# A minibinder for phosphoribosyl-ATP pyrophosphohydrolase

The target is phosphoribosyl-ATP pyrophosphohydrolase from the Parcubacteria group.

Target sequence: MRTREDYIKDFHEAFGVDVHSDPTVQLLKLRRTLIDEETKELFADIDTAISCLEAGKEVPRELYANTLKELADVQVVVSSMSVAVKPLKELDTAFKRVHESNMSKLGADGKPIHRADGKVLKGPNYASPDLSDLVS

Starting binder: SRRERLRAGLARLRHLARILPRLVERYHEAVAAGDEEGRAELAEQIEGINAVIDNIKETIRRYRRQQ

This is the structural model for those sequences.
Amino acid sequence: MRTREDYIKDFHEAFGVDVHSDPTVQLLKLRRTLIDEETKELFADIDTAISCLEAGKEVPRELYANTLKELADVQVVVSSMSVAVKPLKELDTAFKRVHESNMSKLGADGKPIHRADGKVLKGPNYASPDLSDLVS
Amino acid sequence: SRRERLRAGLARLRHLARILPRLVERYHEAVAAGDEEGRAELAEQIEGINAVIDNIKETIRRYRRQQ
């Protein structure tokens, strides 16, 4: 029912952060910076977990808990950009269309079609996502 | 509720406070390297984040006055 963007819109409205604003260079740079920095935090936790596993050690539960928090934080900053920047406001609909397109890569028998190297090929019902109406 | 919004605002401030030091460090690196374009871009990024922080702080102050 309520989307991630609905929750984030409530926050932006309550705290005076951009909601459906016309894009400016400054706004886009701000939002790009926030996503970049948040992704770096997630990658640092992932890299630590990888190092644990390469050393033959268990990854501590606390590290997984923090990694899950970082995943949620990445979702927050992505949704925040969608809420802040008017032409990008329909992210939930865009996500569903991308999902439908991905599911259309299945073959007529409902199974993936594989290339000899294992890559999944586009099935006969493949449809590219069209998002042009969402940005008008 | 007002309490939930206050907690969300404080959490967002802590979040942004983790990001700023990295940008400030890169700003100083750009100054040391004589990278004038990089310095100016990082200053703009820092200013934008500070503006968001200021808005959140003002709203938190408002919630605390209203109890």

All structures and binding effects here are computed predictions, not measurements.

## The target's aromatic and acidic patches

Mutant 1. Is the pair of binder mutations R12->E and G48->L bad news for predicted binding?

Result: Yes, it is bad news, and the starting binder remains the working design. Position 12, in the binder's first helix, still rests on target F11, while L48, in the second, reaches target Q26 and L30. However, binder R5 loses target F15, and binder N55 loses its hydrogen bond to the target's G16 backbone. Neither mutation can be blamed individually.

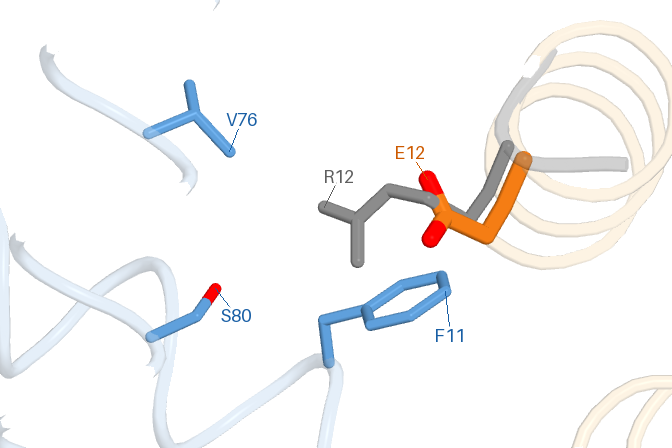
Binder R12->E beside target F11, V76 and S80, with the old side chain gray, the new one orange and target residues blue. Only one of the repeated predictions is pictured each time, with dashes for its possible hydrogen bonds; the text goes by what most predictions agree on, which may be fewer bonds.

Mutant 2. With R5->E and I56->L, would the binder be expected to hold the target more firmly?

Result: No, less firmly. R5 lay against target A14 and F15, and I56 against target F11 and F15. The mutant has no reliable pose, so disturbance of this aromatic patch is only a possible explanation.

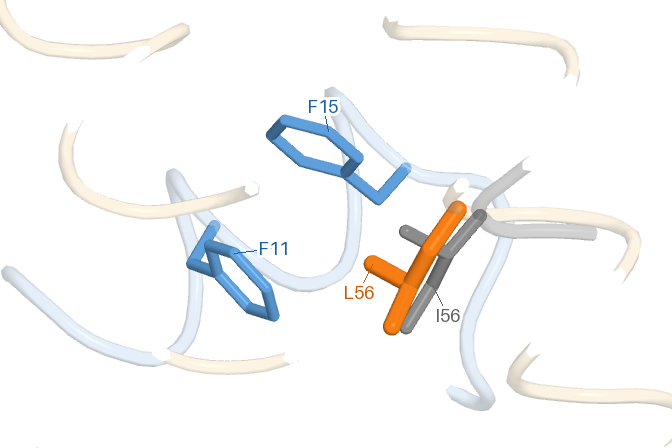
Binder I56->L with target F11 and F15.

Mutant 3. Tighter or looser predicted binding after R18->I?

Result: Looser. R18, in the first helix, formed a salt bridge with target E41, despite the like charge of target K69 nearby. The mutant cannot be placed confidently, but isoleucine cannot pair with an acid, which suggests that the charge matters.

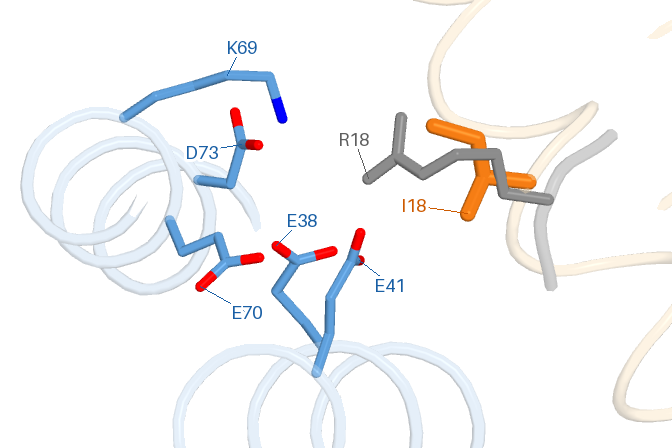
Binder R18->I with target E38, E41, K69, E70 and D73.

## Around target L30, L34 and F15

Mutant 4. How does predicted affinity change with G48->L and V52->L?

Result: It rises, and this becomes the working design. Glycine barely reached target L30, whereas L48 packs against target Q26, K29 and L30. L52 turns a glancing contact with target V17 into real packing, and binder Y63 gains a hydrogen bond to the target's A14 backbone. Larger nonpolar side chains probably fill spare room, though L48 did not help when paired with R12->E.

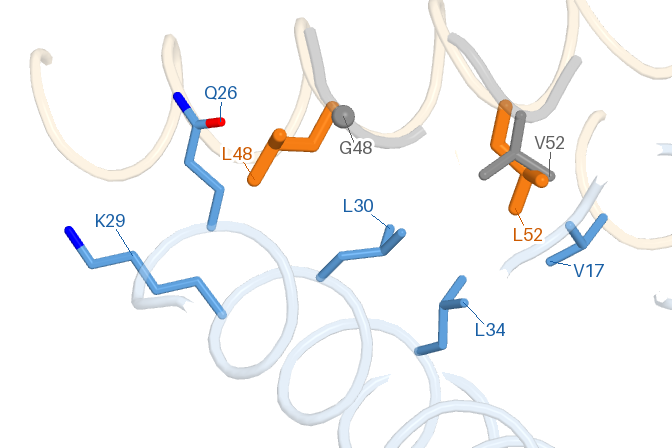
Binder G48->L and V52->L with target V17, Q26, K29, L30 and L34.

Mutant 5. Would swapping the working design for the L16->V mutant improve predicted binding?

Result: No, it is a setback. L16, in the first helix, only brushed target L34, and valine makes no lasting contact. So small a loss hardly explains the outcome; leucine may also support the helix better.

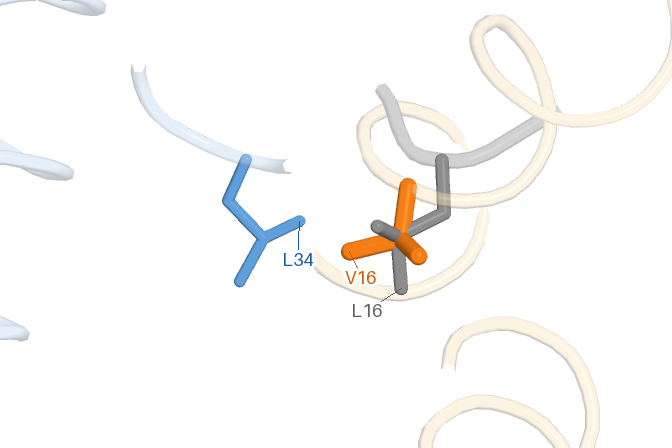
Binder L16->V with target L34.

Mutant 6. Are R5->F and I56->V bad news for modelled binding?

Result: Yes, very bad news. R5 packed against target A14 and I56 against target F15, and no trustworthy pose remains. The same positions changed in mutant 2, so their effects still cannot be separated.

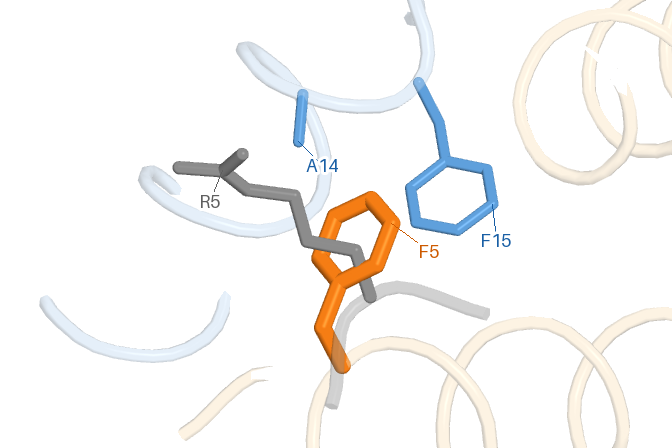
Binder R5->F with target A14 and F15.

Mutant 7. Would L16->Q with E44->D give a firmer predicted hold?

Result: No, a much weaker one. E44, in the second helix, packed against target K29 and formed a salt bridge with it. Aspartate keeps the charge but seems too short, barely reaching the lysine. Q16 grazes target L34 as leucine did, though its polarity could contribute to the loss.

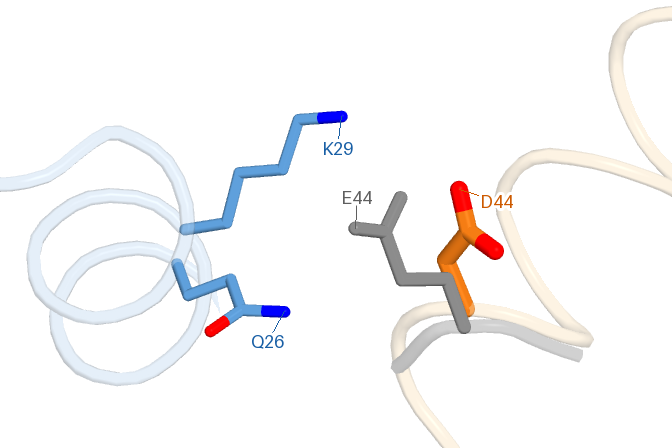
Binder E44->D with target Q26 and K29.

Mutant 8. Is binding computed to be tighter or looser after L6->I and T59->A?

Result: Tighter, and both mutations join the working design. Position 6 has no steady target contact before or after, and A59 sits against target F15 as threonine did. The contacts do not explain the gain, although alanine generally suits a helix better.

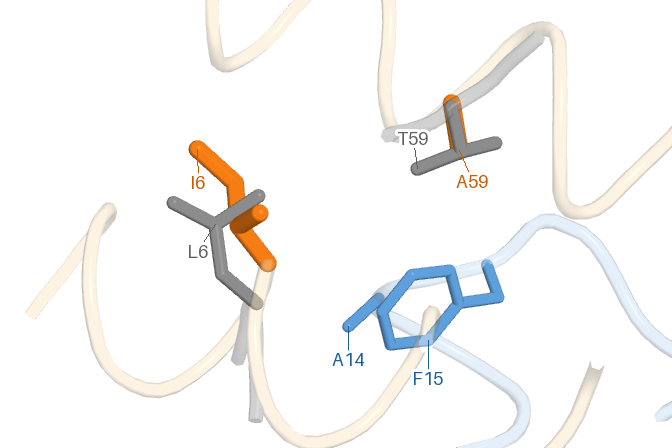
Binder T59->A and L6->I, shown with target A14 and F15.

Mutant 9. What happens to predicted affinity with R5->Y, L48->N and N55->D?

Result: It falls sharply. Y5 keeps the contact with target A14, and D55 still skims target F15 and G16. N48 even adds a hydrogen bond to target Q26. Possible costs are a polar group against target L30 and a new negative charge near target D18.

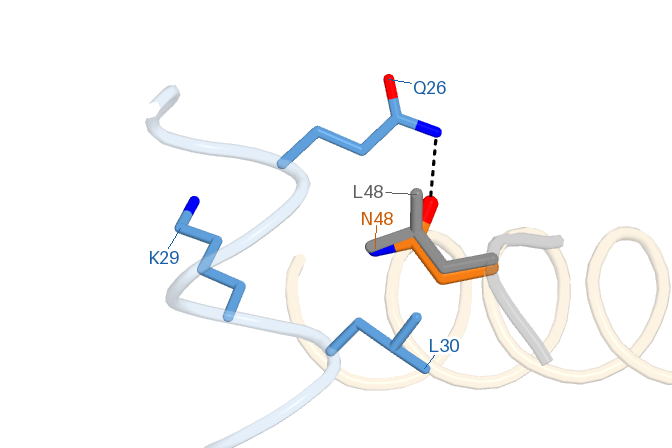
Binder L48->N with target Q26, K29 and L30.

Mutant 10. Would I49->V be a predicted improvement on the working design?

Result: No, it is a lateral change and is not kept. I49 packed against target L34, while the smaller valine lightly touches target L30, T33 and L34. Binder R18 gains a salt bridge to target D73. Close packing at position 49 appears dispensable.

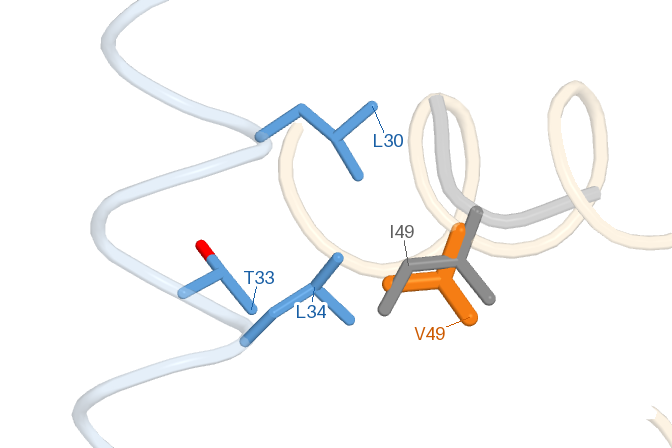
Binder I49->V with target L30, T33 and L34.

## The target's G16 to D18 loop and neighboring helices

Mutant 11. Is N55->K bad news for predicted binding?

Result: No, it is good news, and K55 enters the working design. Asparagine skimmed target F15 and G16, and lysine extends that light contact to target D18. Attraction to this acid is a plausible reason, although no salt bridge forms there in this model. Binder R18 also pairs with target D73.

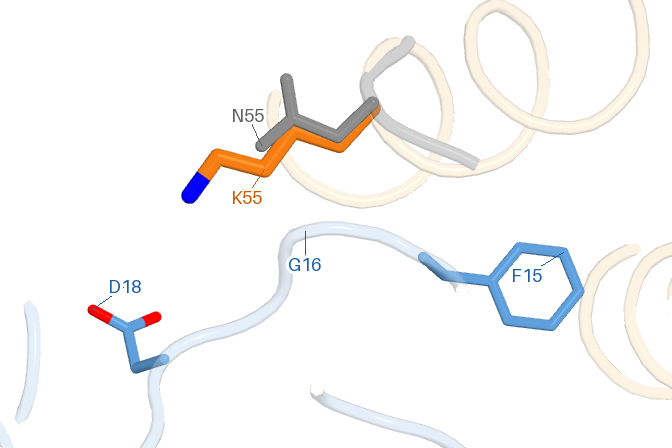
Binder N55->K with target F15, G16 and D18.

Mutant 12. With I49->V, I60->V and R64->L, would the modelled grip be firmer?

Result: No, about as firm as before, so the working design stays. V49 again loosens the contact with target L34, position 60 still grazes target F15, and position 64 stays clear of the target. Binder L23 gains packing on target T33, while binder R18 loses target D73.

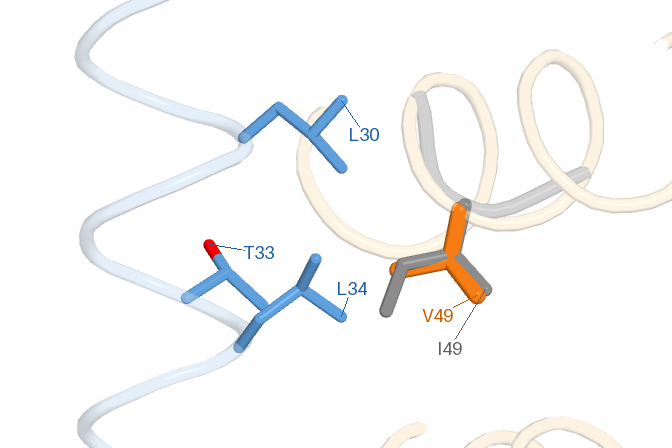
Binder I49->V beside target L30, T33 and L34.

Mutant 13. Tighter or looser in the prediction after E25->A and K55->R?

Result: Neither, really, and neither mutation is kept. Position 25 makes no steady target contact. R55 forms a salt bridge with target D18, but binder R18 loses its bridge to target D73. Either positive side chain seems acceptable at 55.

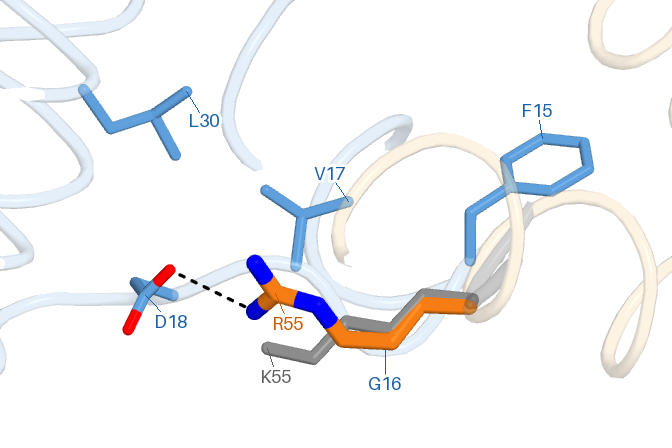
Binder K55->R with target F15, G16, V17, D18 and L30.

Mutant 14. How does computed affinity respond to R12->E and I60->V?

Result: It holds steady, leaving the working design unchanged. E12 packs against target F11 as arginine did, and V60 still just touches target F15. Tolerance of reversed charge suggests that F11 mainly uses the side chain's nonpolar stem.

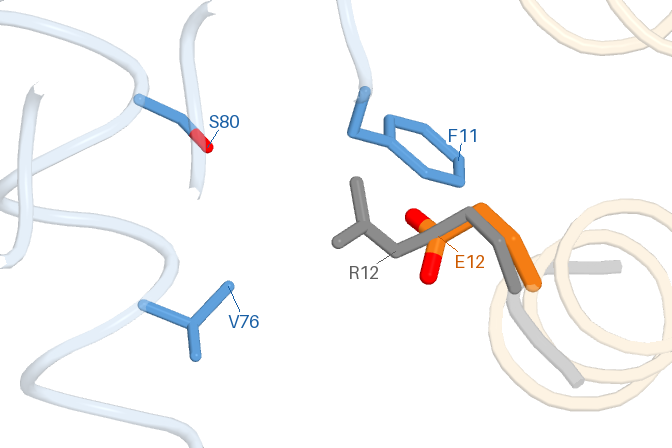
Binder R12->E with target F11, V76 and S80.

## The target's acidic face and nonpolar surfaces

Mutant 15. Would switching to R18->M, I49->T and I56->A improve predicted binding?

Result: No, it is a major setback. R18 bridged to target E41 and D73, I49 packed on target L34, and I56 on target F15. No dependable pose emerges. Losing R18 was harmful alone in mutant 3, but all three mutations may contribute.

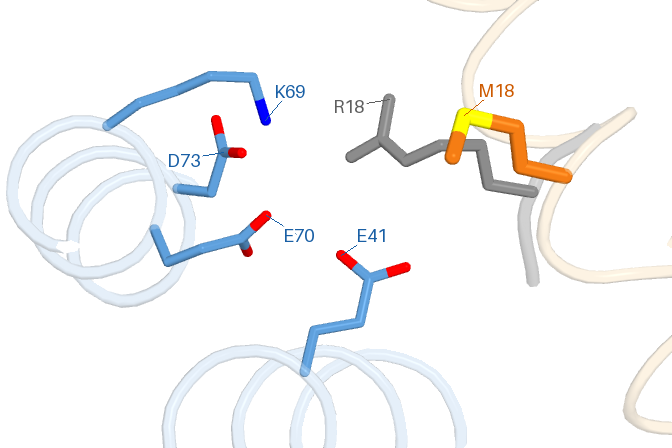
Binder R18->M, laid onto the earlier design's pose, with target E41, K69, E70 and D73.

Mutant 16. Are H15->N, K55->R and R61->E bad news for expected binding?

Result: No, neither good nor bad, and none is carried forward. N15 keeps histidine's hydrogen bond to target E38 but loses its packing against target E38 and D73. R55 again pairs with target D18, and position 61 has no steady contact. The hydrogen bond may be what counts at 15, unless R55 masks a loss.

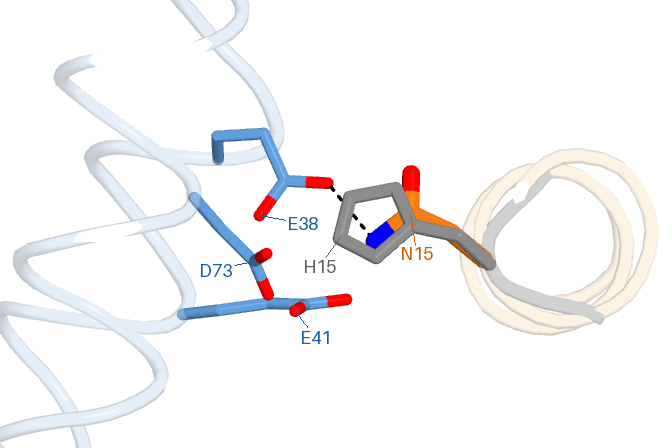
Binder H15->N with target E38, E41 and D73.

Mutant 17. Would A8->E and L48->E make the predicted hold firmer?

Result: No, far weaker. E8 adds target F15 to alanine's contact with target F11. E48 hydrogen-bonds to the target's L30 backbone but stops packing on target K29, and binder H15 loses its hydrogen bond to target E38. Both mutations put charge against nonpolar groups, which is probably costly.

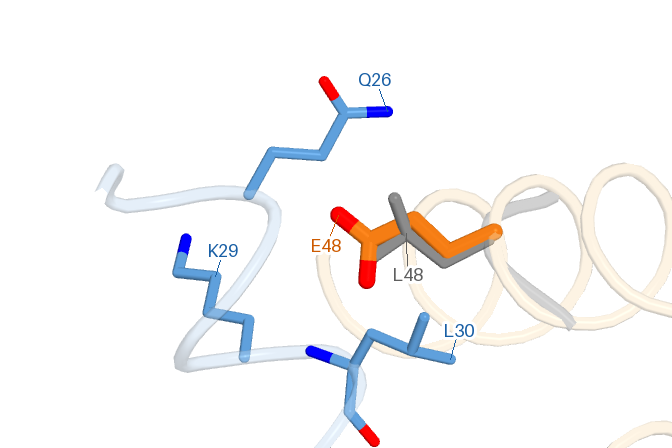
Binder L48->E with target Q26, K29 and L30.

Mutant 18. Tighter or looser predicted binding after R5->Y, P21->G and I49->V?

Result: Tighter, and all three enter the working design. Y5 trades packing on target A14 for a light touch on target F15, position 21 has no steady contact, and V49 again eases off target L34. Binder I19, L23 and L52 gain packing on target L34, T33 and L30, respectively. Removing a proline may let the first helix settle differently, but no mutant tests that alone.

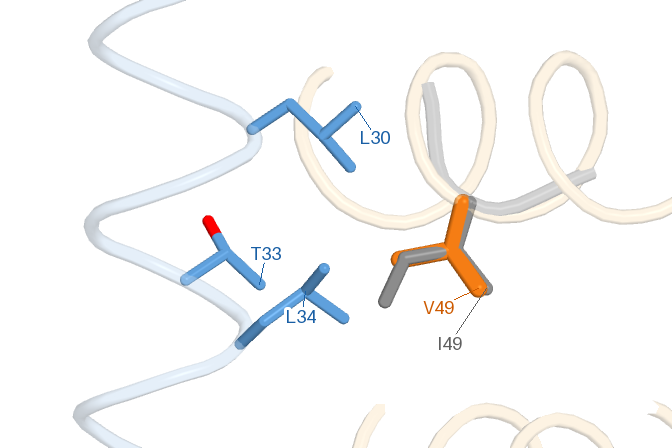
Binder I49->V among target L30, T33 and L34.

## What this target wants from a binder

Mutant 18 is the best design overall, with predicted binding far better than the starting binder's and a confidently modelled interface.

Final binder: SRREYIRAGLARLRHLARILGRLVERYHEAVAAGDEEGRAELAEQIELVNALIDKIKEAIRRYRRQQ

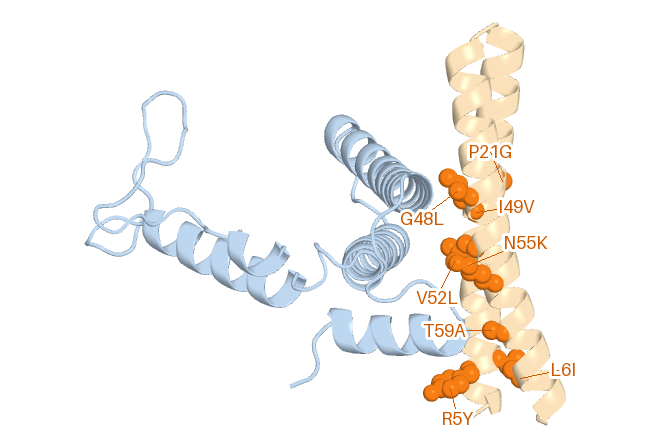
The final complex, with the target pale blue, the binder pale orange and side chains that differ from the start as orange spheres.

The predictions favor positive charge facing the target's acids: binder R18 at target E41, binder R22 and R26 at target E37, and lysine or arginine at binder position 55, where K55 bridges to target D18 in the final model. Binder position 15 supplies a hydrogen bond to target E38, and the long glutamate at binder position 44 reaches target K29.

They also favor nonpolar packing: binder L48 and L52 over target L30 and V17, binder I19 and L23 along target T33, L34 and E37, and binder I56, A59 and Y63 around target F15. Binder positions 12, 49 and 60 appear more forgiving.

Single mutations argue against replacing binder R18 with a nonpolar residue or shortening binder L16. Combined mutations, less conclusively, warn against changing binder I56, shortening binder E44, placing polar groups at binder position 48, or adding acids at binder positions 8 and 55. An extra hydrogen bond or salt bridge does not by itself ensure better predicted binding.